The target was an RNA methyltransferase from Actinomycetes.

Target sequence: MAYDEELAGRIRDAVGAAAGPSGYREIRMFGGLCWTVNTHMAVGTGEDDLMVHVGTDGVEDALALGARRARMGERTMGGVVLVASADLPDPASLDAWVAPAVARARARPPKTPRTPKKSAGRRRSG

Starting minibinder sequence: MSKKEIREKALEIYDNYDEKKARKIAKGLSGEHRKLFQAFVEYLEEMKDYGVKQYILYNFEAYLMQ

Backbone model:
Amino acid sequence: MAYDEELAGRIRDAVGAAAGPSGYREIRMFGGLCWTVNTHMAVGTGEDDLMVHVGTDGVEDALALGARRARMGERTMGGVVLVASADLPDPASLDAWVAPAVARARARPPKTPRTPKKSAGRRRSG
Amino acid sequence: MSKKEIREKALEIYDNYDEKKARKIAKGLSGEHRKLFQAFVEYLEEMKDYGVKQYILYNFEAYLMQ
């Protein structure tokens, strides 16, 4: 599997614009690319599809807008959806998916360990 | 071990990361499948703080099944 360089370039531009001063990281693995913002996945690509992190609560709205569930075998992956490149013909269509995902990532606390919490596993809040 | 079985073992490690179990699984694999599975485990460990776990799994499966 290998990412499409033209699609990746379009995604990179959209992520950069949406992230602004926050910046992003671009990570390559298994022939695909993933963009994180503020240490959280926002979007990725690996075939001719865009994978968008919409959160568990955002999946149904995304499906109504034409996205598809991300499946691995019989398992449906939670909190992410796929958008076919055919449904992303121009920058506006791409930004409609990318900008909210980047905004979600920007709004979340970063995952970087600040200090290991004493007995964090003993005080389970979630 | 078939690709389908490898996928199932990868899901087990994805759902409940266990380094010793991952090593045992890898020792039962050969050639490119061992290398691929080992890369999957390494990405899960290296990137645990980047929120890309689902992406790692999805792309691993796609690469394995091609």

All structures were computed rather than measured, so every effect on binding should be read as a prediction.

The first candidate carried D49N and was predicted to match the starting design in binding the target. In a binder loop, D49 had rested against target P113, and the asparagine lay against neighboring T112 instead. The negative charge seemed dispensable in this setting, and the starting design remained the current lead.

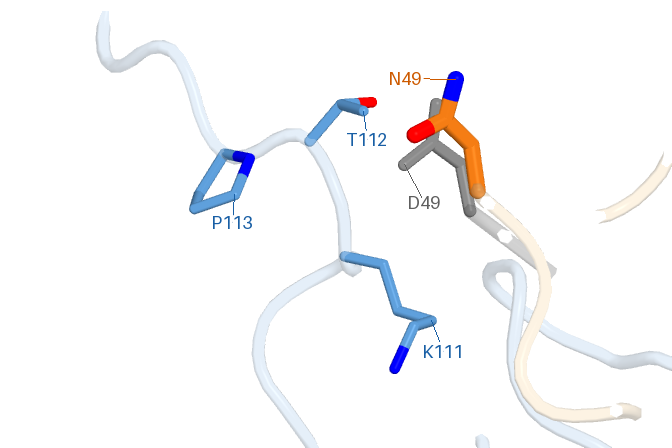
D49N beside target K111, T112 and P113, with the old side chain in gray, the new one in orange and target residues in blue. Only one of the repeated predictions is pictured each time, with dashes for its possible hydrogen bonds; the text goes by what most predictions agree on, which may be fewer bonds.

Introduced into helix 3 of the binder, A39E improved the predicted affinity. Both the alanine and the glutamate packed against target F30. The longer side chain may have offered the aromatic ring more surface through its methylene groups, although it gained no new partner. A39E was carried forward.

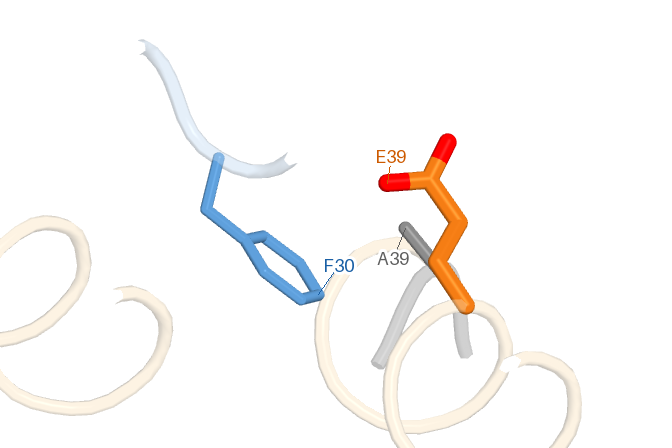
A39E next to target F30.

The computed outcome of E42D, also in helix 3, was a loss of binding relative to the current lead. Neither side chain held a steady contact with the target. Among the changes elsewhere, binder V52 lost its packing against target M41, while binder Y43 gained a hydrogen bond to the backbone of target R28. Aspartate favors helices less than glutamate does, which may have contributed. E42 was kept.

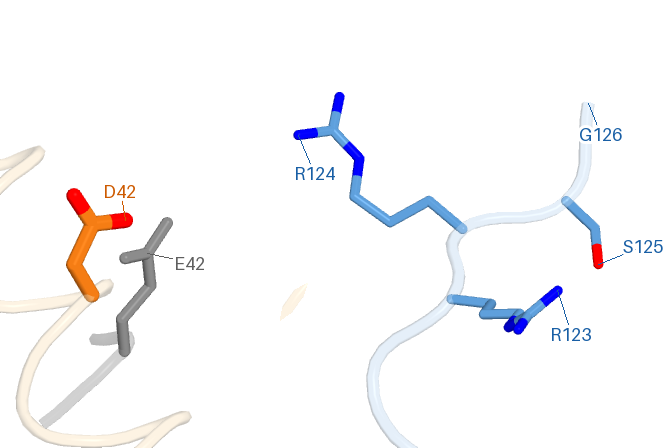
E42D with target R123, R124, S125 and G126.

The E46K substitution was predicted to hurt binding. Binder E46, in helix 3, had only grazed G121 and R123 in the target's basic tail, and the lysine made no lasting contact. Binder V52 and Y58 also lost their packing against target M41 and R71, respectively. Charge repulsion from the tail was a possible cause, though such faint contacts were thin evidence. The current lead stood.

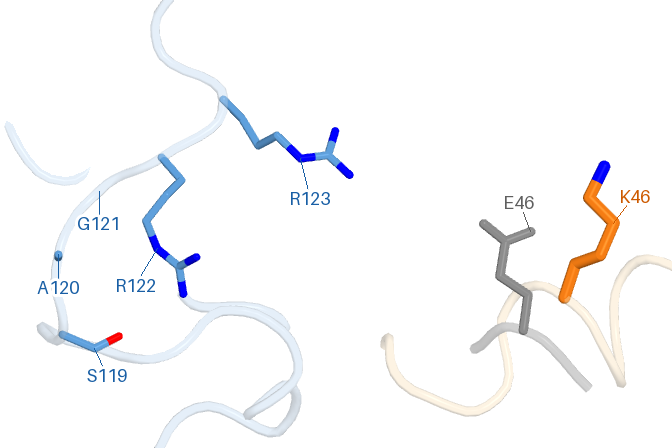
E46K with the target stretch from S119 to R123.

When Y63Q was applied to helix 4, modeled binding stayed about flat. The tyrosine had packed against target F30, and the glutamine kept that contact while adding a hydrogen bond to the same residue's backbone. Other packing was lost, including binder F60 against target F30 and binder Y55 against target M41, so gains and losses may have canceled. The candidate did not replace the current lead.

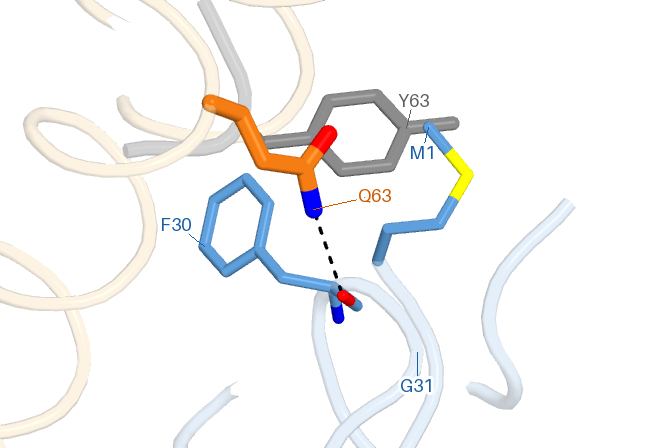
Y63Q near target M1, F30 and G31.

The model suggested that D15G left affinity for the target lower than before. From helix 1, binder D15 had formed a salt bridge with target R75, whereas glycine had no steady partner. Losing that charge pair was the simplest explanation, and a flexible glycine may also have loosened the helix. D15 was retained.

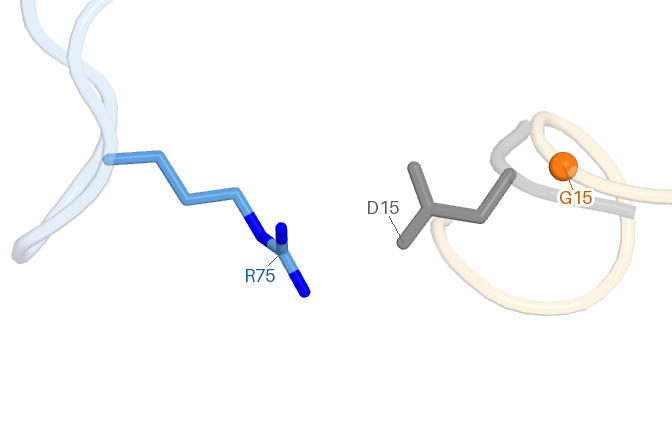
D15G alongside target R75.

The next candidate carried E42R and was predicted to underperform the current lead. Like the glutamate, the arginine found no stable partner on the target, and binder V52 again came away from target M41. Since both an acidic and a basic replacement had fared worse, charge alone could not account for the preference, and direct contacts did not explain it. The substitution was dropped.

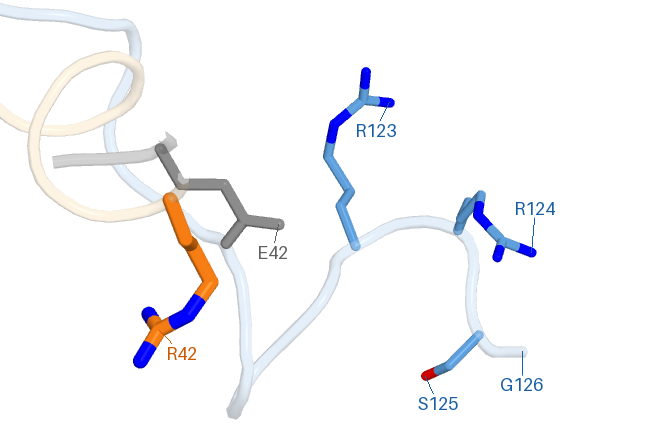
E42R with the target stretch from R123 to G126.

Placed in helix 4, F60A severely compromised the predicted affinity. Binder F60 had packed against target F30, and with alanine there the binder could no longer be placed on the target with confidence. No new contacts could therefore be read, but the result suggested that a methyl group was far too small to replace the ring. F60 stayed.

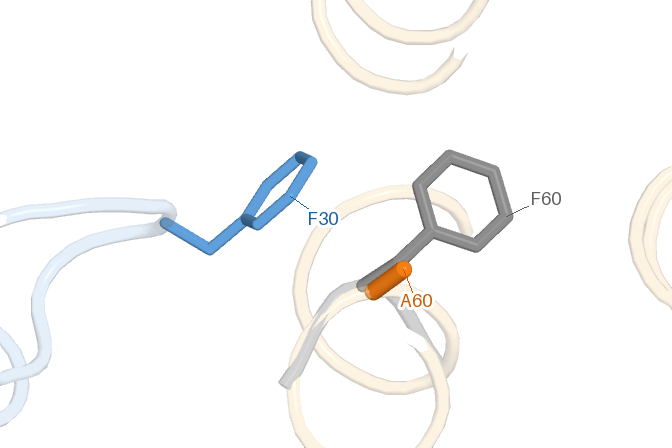
F60A beside target F30.

The predicted outcome of E46K together with Y63T was no real change in binding. The lysine in helix 3 again gave up faint contacts with the target's tail, and the threonine in helix 4 only brushed target F30, where the tyrosine had packed. Meanwhile, binder G51 gained backbone-to-backbone hydrogen bonds with target T39 and M41. These may have offset the cost seen with E46K alone, but Y63T was not tested separately. Neither substitution was kept.

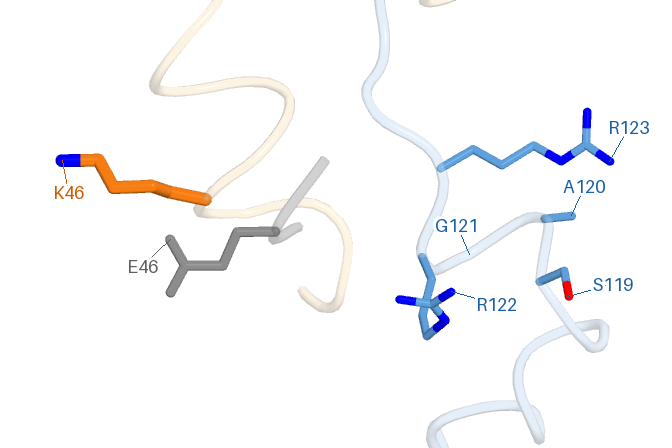
E46K with target S119, A120, G121, R122 and R123.

The N59R substitution in helix 4 helped modeled binding. The asparagine had hydrogen-bonded to the backbone of target M29, whereas the arginine bonded to the backbone of target F30 and still packed against that residue. Binder Y63 also gained packing and a backbone hydrogen bond at target G31. Arginine's reach and hydrogen-bond donors probably suited this loop, and its charge may have suited nearby target E47. N59R joined A39E in the current lead.

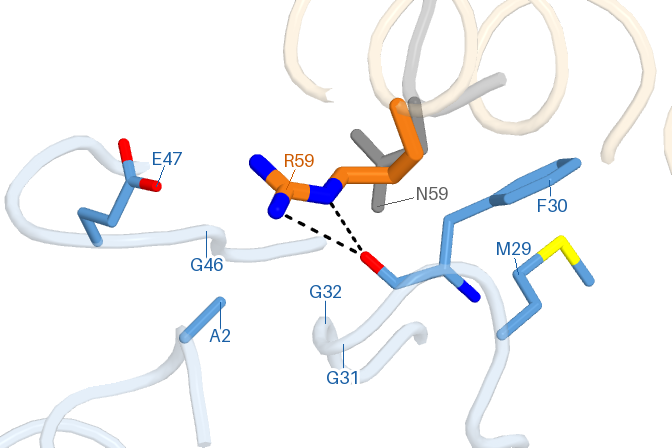
N59R among target M29, F30, G31, G46 and E47.

With E39D and Y58F applied together, binding was expected to stay level. In helix 3, the shorter aspartate still packed against target F30. In helix 4, phenylalanine preserved the tyrosine's contacts with target M51, M77 and L82, which suggested that this hydrophobic patch needed the ring more than the hydroxyl. The pair was not carried forward.

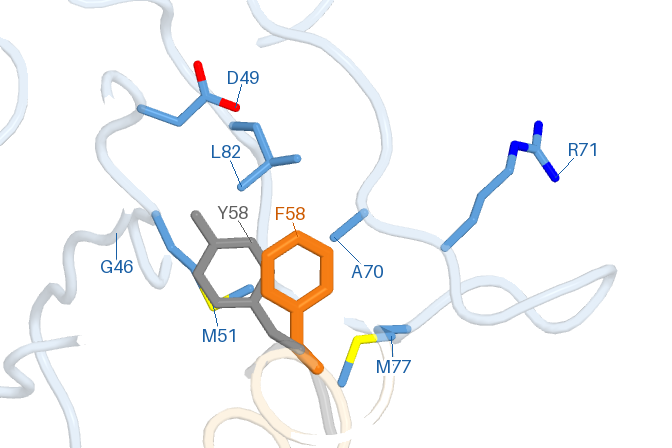
Y58F with target residues including M51, M77 and L82.

The model indicated that Y14D combined with R59V left affinity far lower than that of the current lead. In helix 1, binder D14 formed a salt bridge with target R75, which the tyrosine had scarcely reached. Binder V59 packed against target M1, M29 and F30, but the arginine's hydrogen bond to the F30 backbone disappeared, as did the contacts of binder Y63 with target G31. Losing those polar contacts plausibly outweighed the new salt bridge, although neither substitution could be blamed alone. Both were discarded.

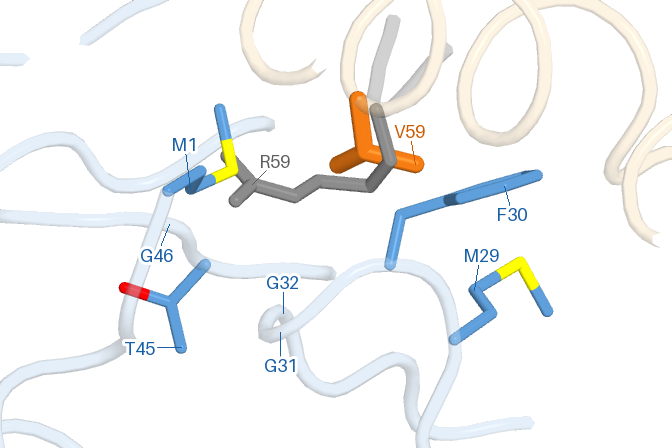
R59V near target M1, M29, F30 and G31.

Another candidate carried F40N, and it fell short of the current lead in predicted binding. Binder F40, in helix 3, had made only glancing contact with target F30. The asparagine hydrogen-bonded to the backbone of target R28 and lay against target M29, but the binder shifted, separating its E39 from target F30 and its L11 from target R75. The phenylalanine may have mattered mainly for holding the helices in place, and it was kept.

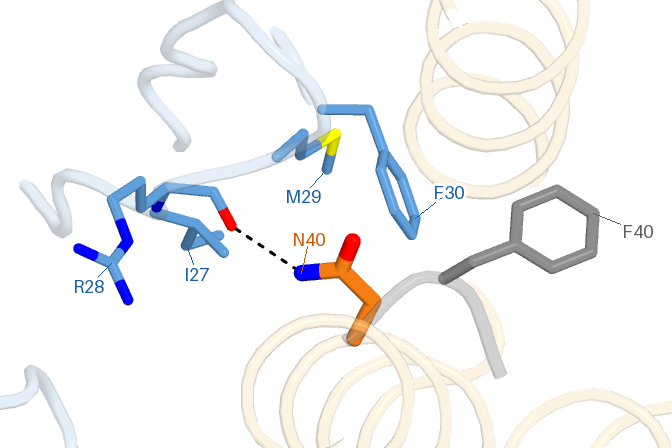
F40N with target I27, R28, M29 and F30, the old binder superimposed on the new pose.

Introduced into the current lead, which now contained R59, Y63Q gave an improved predicted affinity. The tyrosine had packed against target F30 and G31 and bonded to the G31 backbone, while the glutamine both packed against F30 and bonded to its backbone. Binder M47 and V52 gained contact with target M29, and binder G51 gained a backbone hydrogen bond with target M41. The same substitution had been neutral alongside N59, so its value appeared to depend on the arginine one helical turn away. Y63Q was carried forward.

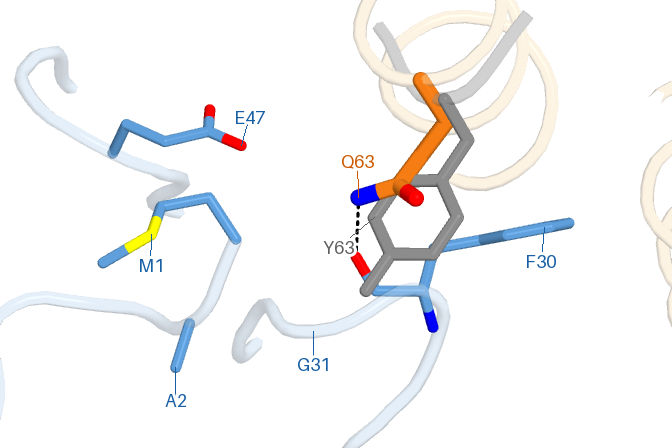
Y63Q with target M1, A2, F30, G31 and E47.

The computed outcome of Y43R with M47F was a gain in binding. In helix 3, the arginine preserved the tyrosine's packing against target M29 and F30 and added a hydrogen bond to the backbone of target R28. In the following loop, phenylalanine took over the methionine's contacts with target I27 and M29. Elsewhere, binder D49 gained a hydrogen bond to target H40, and binder K48 no longer sat near the like charge of target R114. The added bonds or the more rigid ring could have helped, but the two substitutions were not separated. Both entered the current lead.

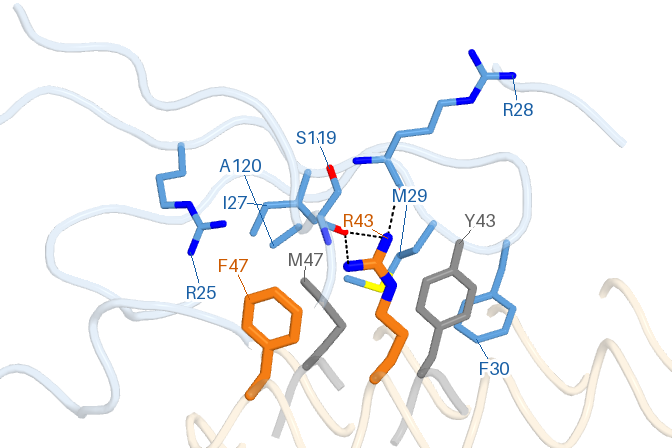
Y43R and M47F beside target R25, I27, R28, M29 and F30.

The Q54L substitution in helix 4 was neutral for predicted binding. The glutamine had hydrogen-bonded to the backbone of target G78 and packed against target V80. Leucine gave up the bond, kept V80 and added target M77, apparently an even trade of a polar contact for a hydrophobic one. Q54 remained.

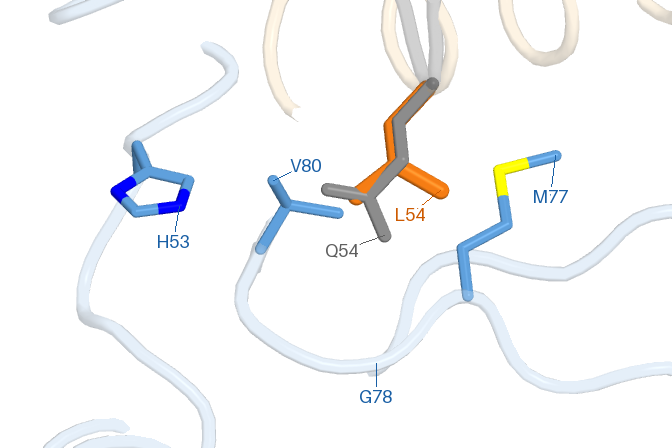
Q54L near target H53, M77, G78 and V80.

When E46Y and Y55N were applied together, modeled binding went down sharply. Binder position 46 had no steady target contact before or after. In helix 4, however, Y55 had nestled among target M29, L33, C34, M41, G44 and M51, with hydrogen bonds to the backbones of target L33 and T45. The small asparagine retained only C34 and M41, the pose shifted, and binder D49 lost its hold on target H40. The contacts pointed to Y55N as the likelier cause, though it was not isolated. Neither substitution was adopted.

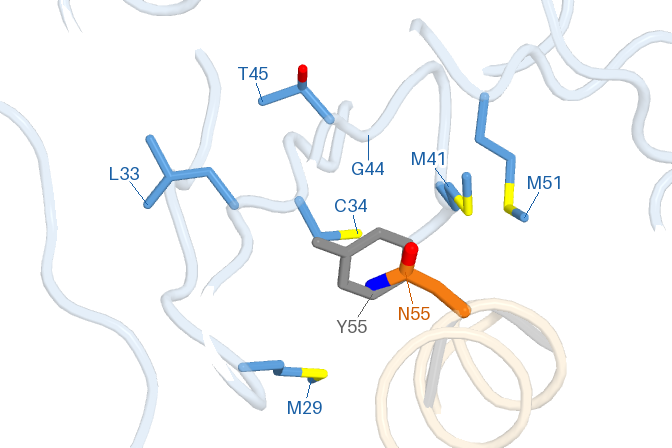
Y55N among target M29, L33, C34, M41, G44, T45 and M51.

The best design overall carried A39E, Y43R, M47F, N59R and Y63Q. It was predicted to bind far better than the starting design, and its interface was modeled with confidence.

Final sequence: MSKKEIREKALEIYDNYDEKKARKIAKGLSGEHRKLFQEFVERLEEFKDYGVKQYILYRFEAQLMQ

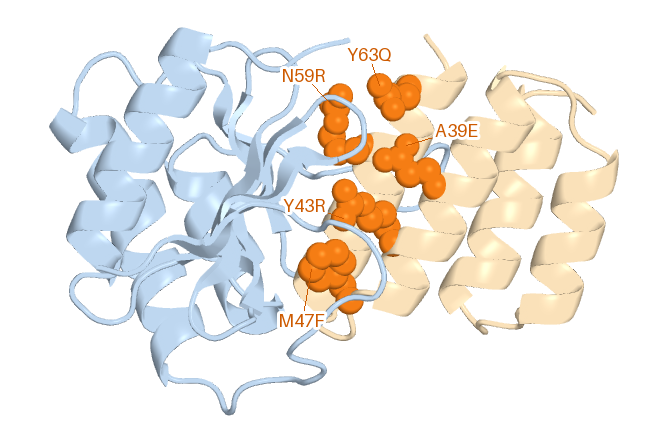
The whole final complex, with the target in pale blue, the binder in pale orange and side chains that differ from the start as orange spheres.

The predictions favored a binder that surrounded target F30 and hydrogen-bonded to the backbone around it. Binder L36, E39, F40, I56 and F60 supplied packing, with large hydrophobic rings preferred at 40 and especially 60 over the smaller residues tried. Long polar side chains at binder positions 43, 59 and 63 combined packing with bonds to the backbone of target R28 or F30. In the final model, binder R59 also formed a salt bridge with target E47, and glutamine at 63 was favored only once that arginine was present.

Beyond that loop, the favored design seated binder Y55 against the target's strands, F47 against target I27 and M29, and an aromatic ring at 58 against target M51, M77 and L82. An acidic residue at binder position 15 paired with target R75, while position 54 accepted either glutamine or leucine. The predictions argued against removing that acid, shrinking F40 or F60, replacing E42 with aspartate or arginine, and introducing E46K alone. On the less direct evidence of paired substitutions, they also argued against a small polar residue at binder position 55 or a short nonpolar one at 59.